Substitutions in a minibinder against a Pseudomonas DUF1652 domain-containing protein

The binder covers a largely helical surface of the target, a DUF1652 domain-containing protein from Pseudomonas, where exposed hydrophobic side chains lie among charged residues and flanking loops. All structures here are models, so every effect on binding is a prediction rather than a measurement.

Target sequence: MKCMSLPRACELINIYFQPLAFEAALDAPQSLHACVFDPASGERLLTVLGIHCNTSPTLHDVKRIIRTIESDLQIVMPSVRSGALPATL

Starting binder sequence: MDDEEEKEEIFEILYKALPRRARELYKAMKEFGKDLSKEEIIDAIYNILEERFFYVFRLMDFDDEEIKELEKEVKKFVAKVVKEIEKLEQ

Backbone model:
């Protein structure tokens, strides 16, 4: 599987979650800190620590990160997930 | 790794996100689009989603020749998503 830069991977994940905003940064060599928030309201919806990711993720890594974030969003904020993306914005 | 597997992975990512994105765009355009017809809104959404797909392939280092080869497949895919949004509004 071809590797990509971490910024490029994060941009793809950001596109996946639109209109929600996705931000991430390495907080350790193979540990990613990620945040999802509603850009219209500024509300922080989710913070995930310790996502396993290096500086050269693959598409498989991107898909895994997406699944992790979607799963956590459903668990932490079920009402936000169902209407999160469209309703009040 | 070959381009066909990467293409399939990219499509899988976007296809999962796309109905949600298109529905959100449709709602926003109905609210703020003034006198736009349903057809005009759907055409606008089609173009926005299509541009988004091509942008992602460029982001993933597909060159212009490879992207041109994908145009027919992307257009079919985006049309399918837009058709599903039209059904939800029925």
């Amino acid at each position: 599987m071809k590797c990509m830069s971490l910024p490029r991977a994060c941009e793809l994940i950001n596109i996946y979650f639109q209109p929600l905003a996705f931000e991430a940064a390495l907080d350790a060599p193979q540990s990613l800190h990620a945040c999802v928030f509603d850009p219209a309201s500024g509300e922080r919806l989710l913070t995930v620590l310790g996502i396993h990711c290096n500086t050269s993720p693959t598409l498989h890594d991107v898909k895994r990160i997406i699944r992790t974030i979607e799963s956590d969003l459903q668990i932490v904020m079920p009402s936000v997930r169902s209407g999160a993306l469209p309703a009040t914005l | 790794m070959d381009d066909e597997e990467e293409k399939e992975e990219i499509f899988e990512i976007l296809y999962k996100a796309l109905p949600r994105r298109a529905r959100e765009l449709y709602k926003a355009m109905k609210e703020f689009g003034k006198d736009l017809s349903k057809e005009e809104i759907i055409d606008a959404i089609y173009n926005i989603l299509e541009e988004r797909f091509f942008y992602v392939f460029r982001l993933m280092d597909f060159d212009d020749e490879e992207i041109k080869e994908l145009e027919k497949e992307v257009k079919k895919f985006v049309a399918k998503v837009v058709k599903e949004i039209e059904k939800l509004e029925q």

The 90-residue binder meets this surface with its first two helices. Helix 1 runs past target K2, L59, K63, Y16 and P19, while helix 2 lies along target R8, E11, L12 and I15. Each mutant is built on and compared with the template, the best design so far. Substitutions always refer to the binder.

1. E9Q removes a charge from helix 1, where the glutamate rests against target L59 and K63 and forms a salt bridge with the latter. The interaction between the target and the E9Q variant is predicted to be essentially unaffected. The glutamine hydrogen-bonds to K63 and touches target M1 and L59, and binder R20 picks up target S82. A neutral polar partner appears to serve the lysine about as well as an acid. The template is unchanged.

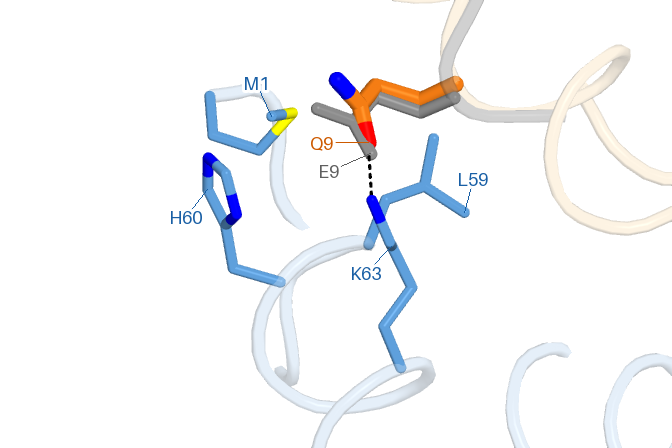
E9Q beside target M1, L59, H60 and K63, with the old side chain in gray, the new one in orange and target residues in blue. Here and below, any dashes link polar atoms that lie close in one sampled model; a bond that most other predictions lack is treated as absent in the text.

2. R20T shortens a helix 1 arginine that pairs with target E70 and leans on target L85. The R20T variant is predicted to bind much less strongly and is set aside. The model cannot place it reliably on the target. Threonine may lack the reach needed here, and its β-branched side chain is also less suited to a helix.

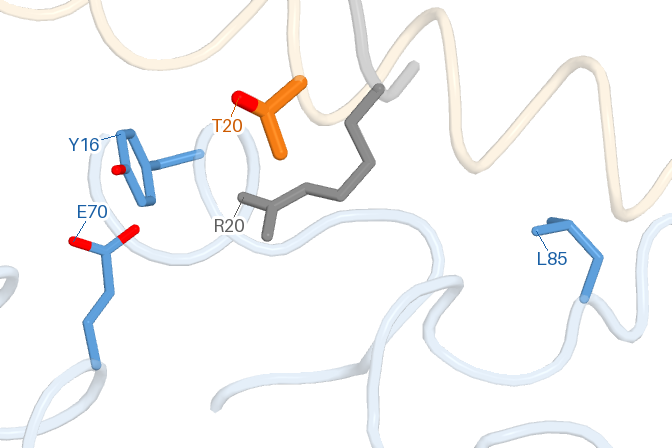
R20T with target Y16, E70 and L85.

3. K16W and A17F put aromatic rings at adjacent helix 1 positions. Both original residues touch target Y16, and the lysine also sits near the like charge of target R67. Our calculations indicate that the pair strongly disfavors complex formation, and it is dropped. No dependable binding geometry emerges. Crowding around Y16 may outweigh any relief of charge repulsion, although neither substitution is tested alone.

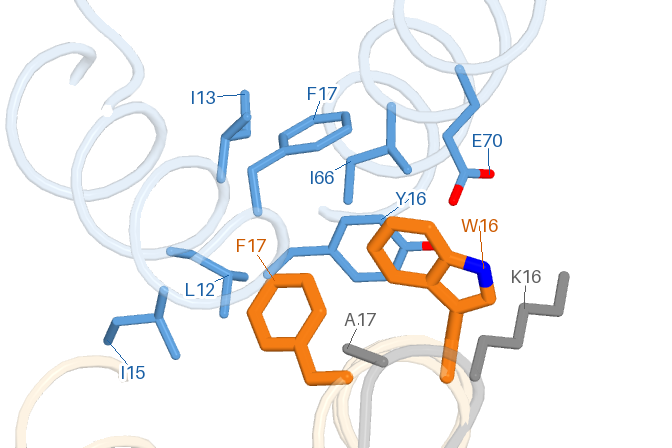
K16W and A17F, overlaid on the template's pose, with target residues including Y16, F17, I66 and E70.

4. E12D, R52Y and L59D alter both contacting helices. In helix 1, binder E12 pairs with target K63. In helix 2, R52 touches target I15 and hydrogen-bonds to Q18, while binder L59 lies against target R8, E11 and L12, with a backbone hydrogen bond to R8. The predicted interaction suffers severely, and the template stays. The mutant's position on the target is uncertain. An aspartate at 59 would trade hydrophobic contact for a negative charge near target E11, but the other substitutions could also contribute.

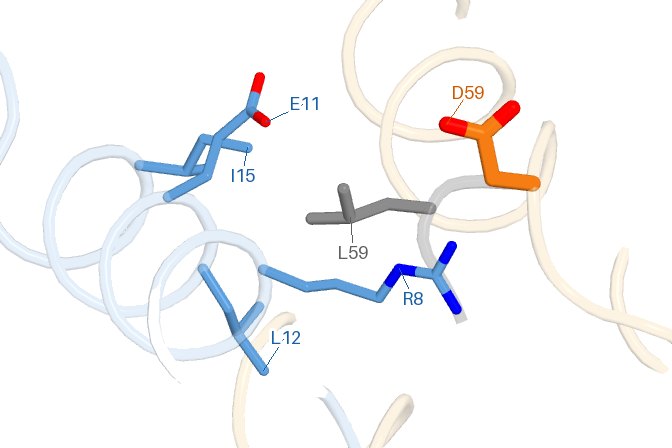
L59D, overlaid on the template's pose, with target R8, E11, L12 and I15.

5. E24I replaces a helix 1 glutamate that touches target P19 and L89. This variant is expected to bind far less strongly and is not kept. The model finds no convincing arrangement for the complex. Isoleucine might seem suited to such nonpolar neighbors, and the original contacts do not explain the loss.

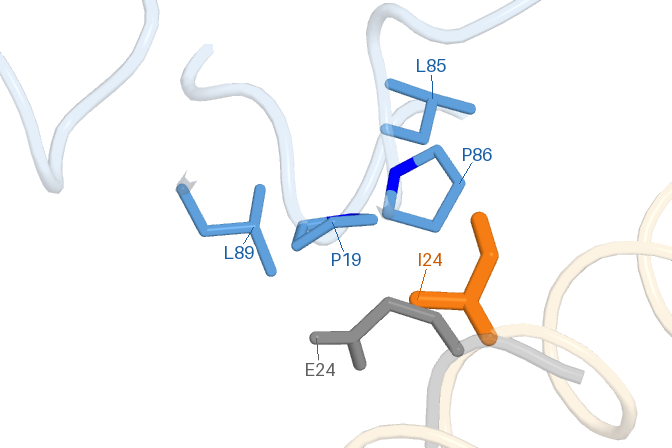
E24I, overlaid on the template's pose, with target P19, L85, P86 and L89.

6. I10N, V56S and L59V change three aliphatic residues. I10, in helix 1, touches target L59; in helix 2, V56 covers target L12 and I15, and binder L59 meets target R8, E11 and L12. Our calculations indicate that the combination heavily disfavors complex formation, so it is discarded. The mutant has no well-defined docking position. Each replacement is smaller or more polar, which plausibly leaves the target's hydrophobic surface poorly covered, though the effects cannot be separated.

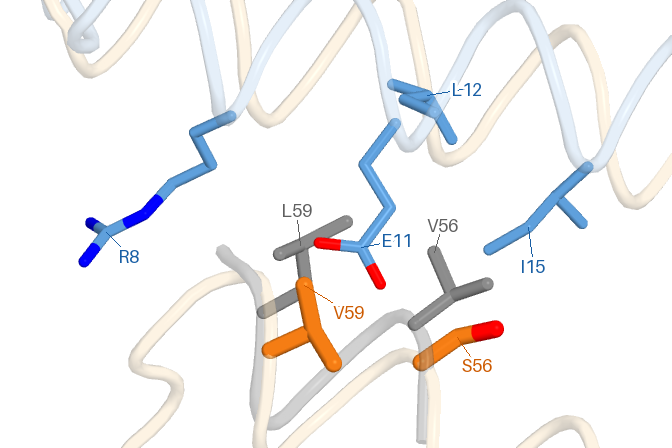
V56S and L59V, overlaid on the template's pose, with target R8, E11, L12 and I15.

7. Y55L replaces a helix 2 tyrosine that lies against target E11 and I15 and hydrogen-bonds to E11. The interaction with the target is predicted to suffer greatly, and the tyrosine is retained. The mutant cannot be positioned with confidence. Leucine offers neither the broad ring nor the hydroxyl, both of which seem suited to a site where an acid adjoins a hydrophobic residue.

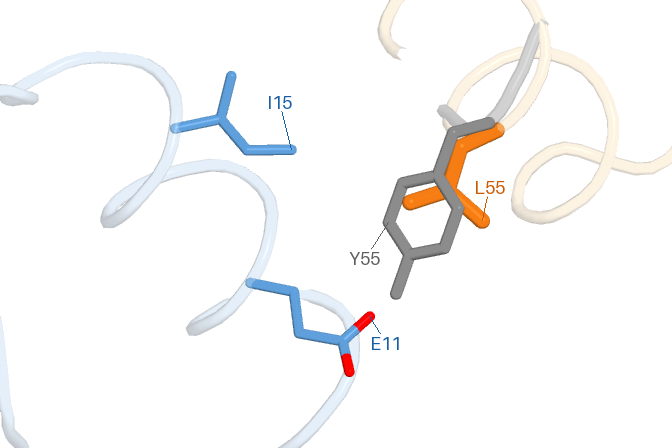
Y55L with target E11 and I15.

8. R21Q exchanges a helix 1 arginine, which touches only target Q18, for a shorter, neutral residue. The R21Q variant is predicted to bind much more strongly, and it becomes the template. The glutamine keeps the Q18 contact and hydrogen-bonds to the backbone of target I15 and Y16. Binder R20 gives up its salt bridge with E70 to engage target F17 and the Q18 backbone, R52 now rests against Q18 without a hydrogen bond, and K16 is no longer close to target R67. The amide likely has the right length to satisfy backbone groups exposed where the target helix ends.

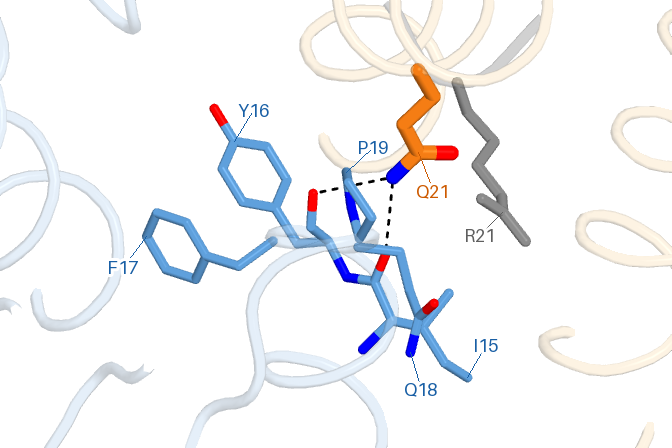
R21Q with target I15, Y16, F17, Q18 and P19.

9. E6Y and M60F add an aromatic residue to each contacting helix. E6, in helix 1, pairs with target K2 and touches target L59; M60, in helix 2, touches target M4 and L59. Our calculations indicate that the pair favors complex formation, and both substitutions are carried forward. Y6 lies against target K2, M4 and L59, and F60 against M4, R8 and L12. Binder I13 gains contact with target L12 as binder L59 loses it. The rings probably fill the hydrophobic area around M4 well enough to offset the lost salt bridges from binder E6 and E12, but this mutant cannot apportion the gain.

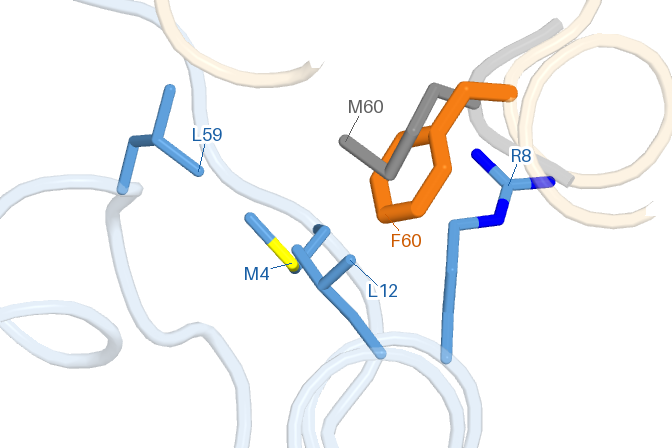
M60F with target M4, R8, L12 and L59.

10. Y6T and I10Y move a tyrosine one turn along helix 1. Y6 covers target K2, M4 and L59, and I10 touches that same leucine. The modeled interaction suffers badly, leaving the template in place. T6 reaches only target L59, while Y10 touches target L12 and L59 and hydrogen-bonds to the L12 backbone. The binder shifts, parting its F60 from target M4 and its I13 from target L12. Lost coverage at 6, added bulk at 10, or both may be responsible.

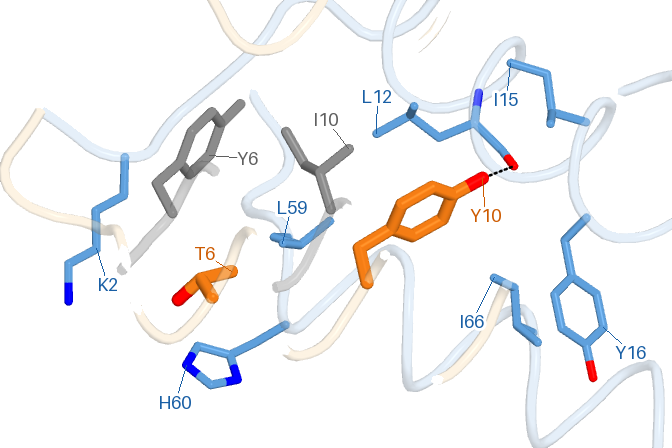
Y6T and I10Y with target residues including K2, L12, Y16 and L59.

11. R23K and L25N in helix 1, together with L88A in helix 3, change residues that have no persistent contact with the target. The variant is predicted to bind more strongly, and all three substitutions enter the template. N25 now touches target P19, whereas K23 and A88 still make no steady contact. Binder E9 loses its close packing against target K63 but keeps the salt bridge. The P19 contact may help, as may changes within the binder itself; no substitution can be credited individually.

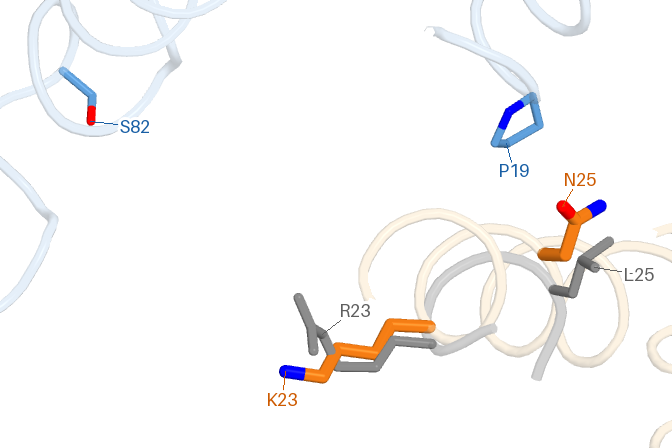
R23K and L25N with target P19 and S82.

12. Y6W, A17M and Y55F alter residues that respectively touch target K2, M4 and L59; target Y16; and target E11 and I15, the last residue also hydrogen-bonding to E11. Our calculations indicate that the set strongly disfavors complex formation, and it is not adopted. W6 keeps the tyrosine's partners, M17 additionally reaches target I15, and F55 stays in contact but loses the hydrogen bond. Binder Q21 gains a bond to the target Q18 backbone, while N25 leaves P19. The missing hydroxyl would fit the Y55L result, although extra bulk at 6 or 17 could also be at fault.

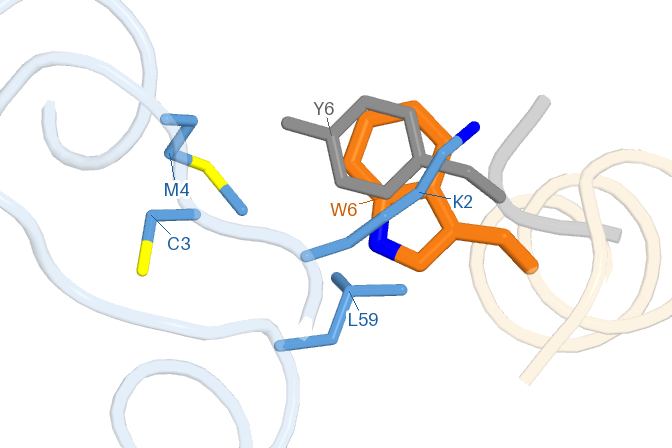
Y6W with target K2, C3, M4 and L59.

13. L14F enlarges a helix 1 residue that only grazes target L12 and I15. The interaction between the target and the L14F variant is predicted to suffer greatly, so the leucine stays. The ring does settle against both residues, and other helix 1 residues gain contacts with target L59 and Q18. However, binder N25 loses target P19, and D61, in the loop after helix 2, loses its salt bridge with target R8. The added bulk may wedge into the center of the interface at the expense of its edges.

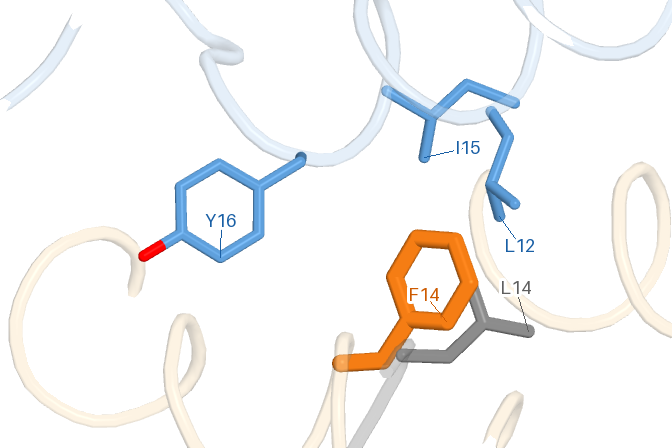
L14F with target L12, I15 and Y16.

14. M1I changes the binder's first residue, which only brushes target L59, and R52E reverses the charge of a helix 2 residue lying against target I15 and Q18. The variant is expected to bind far less strongly and is set aside. I1 makes no lasting contact, E52 keeps the arginine's partners, and binder N25 loses target P19. These small differences hardly explain the result. An acid may be unwelcome near the helix carrying target E11, but R52E is not tested alone.

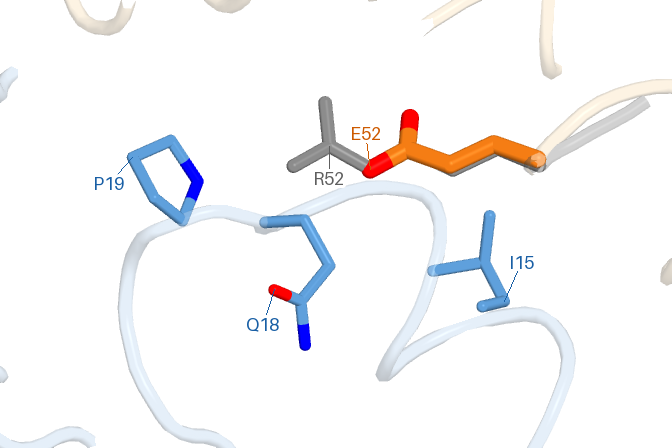
R52E with target I15, Q18 and P19.

15. E9F and A17Q replace two helix 1 residues, the salt-bridge partner of target K63 and the alanine against target Y16. Our calculations indicate that the pair greatly disfavors complex formation, and neither substitution is kept. The model yields no trustworthy placement. Unlike the glutamine tried earlier at 9, phenylalanine cannot hydrogen-bond to K63, and position 17 may have little spare room. Either could account for the loss.

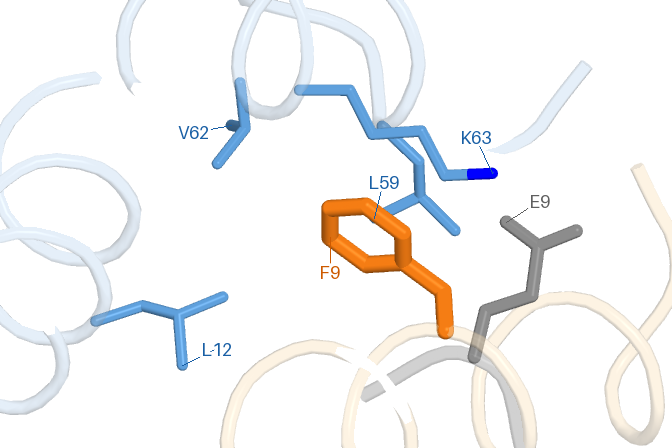
E9F with target L12, L59, V62 and K63.

16. F60L replaces the helix 2 ring that spans target M4, R8 and L12. The predicted interaction suffers, and the phenylalanine is retained. L60 reaches only M4. Binder E12, K16 and L59 gain contacts with target K63, Y16 and L12, respectively, but I10 loses target L59 and R20 loses target F17. This single substitution suggests that the ring's breadth matters, since an aliphatic side chain covers less of the patch.

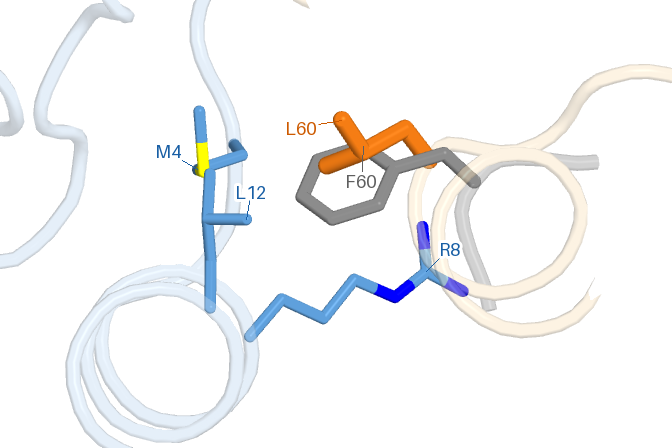
F60L with target M4, R8 and L12.

The best design overall is mutant 11, which carries E6Y, R21Q, R23K, L25N, M60F and L88A. It is predicted to bind much more strongly than the starting design, and its interface is modeled with confidence.

Final binder sequence: MDDEEYKEEIFEILYKALPRQAKENYKAMKEFGKDLSKEEIIDAIYNILEERFFYVFRLFDFDDEEIKELEKEVKKFVAKVVKEIEKAEQ

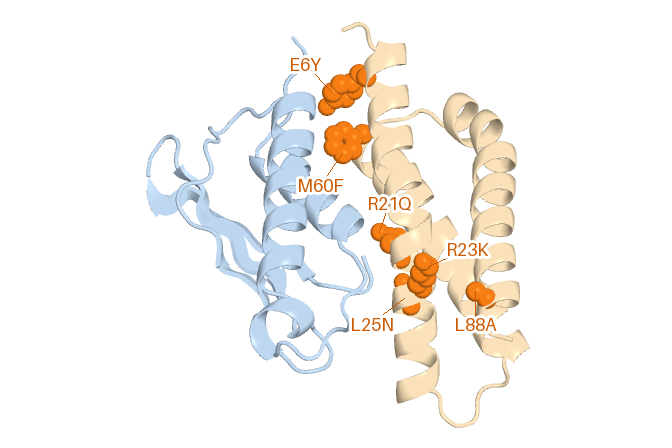
The final complex, with the target in pale blue, the binder in pale orange and side chains that differ from the start as orange spheres.

The predictions favor a binder that covers target M4, L12, I15, Y16 and L59 with closely fitted hydrophobic side chains. Phenylalanine at binder position 60 has direct support and is accompanied by tyrosine at 6. Aliphatic residues occupy 10, 13, 56 and 59, with leucine at 14 and alanine at 17. The evidence for 6, 10, 17, 56 and 59 comes only from combined substitutions, and 13 is never varied.

Around this core, the models favor specific polar partners: glutamine at 21 for the backbone of target I15 and Y16, a long arginine at 20 for the adjoining backbone, and tyrosine at 55 for target E11. Position 9 appears to accept an acid or an amide opposite target K63. Binder E24 and N25 border target P19, R52 meets target I15 and Q18, and D61 pairs with target R8. The predictions argue against shortening R20, replacing Y55 with leucine or E24 with isoleucine, and adding a ring at 14. More tentatively, they disfavor bulk at 17, acids at 52 or 59, and smaller or more polar residues in the hydrophobic core.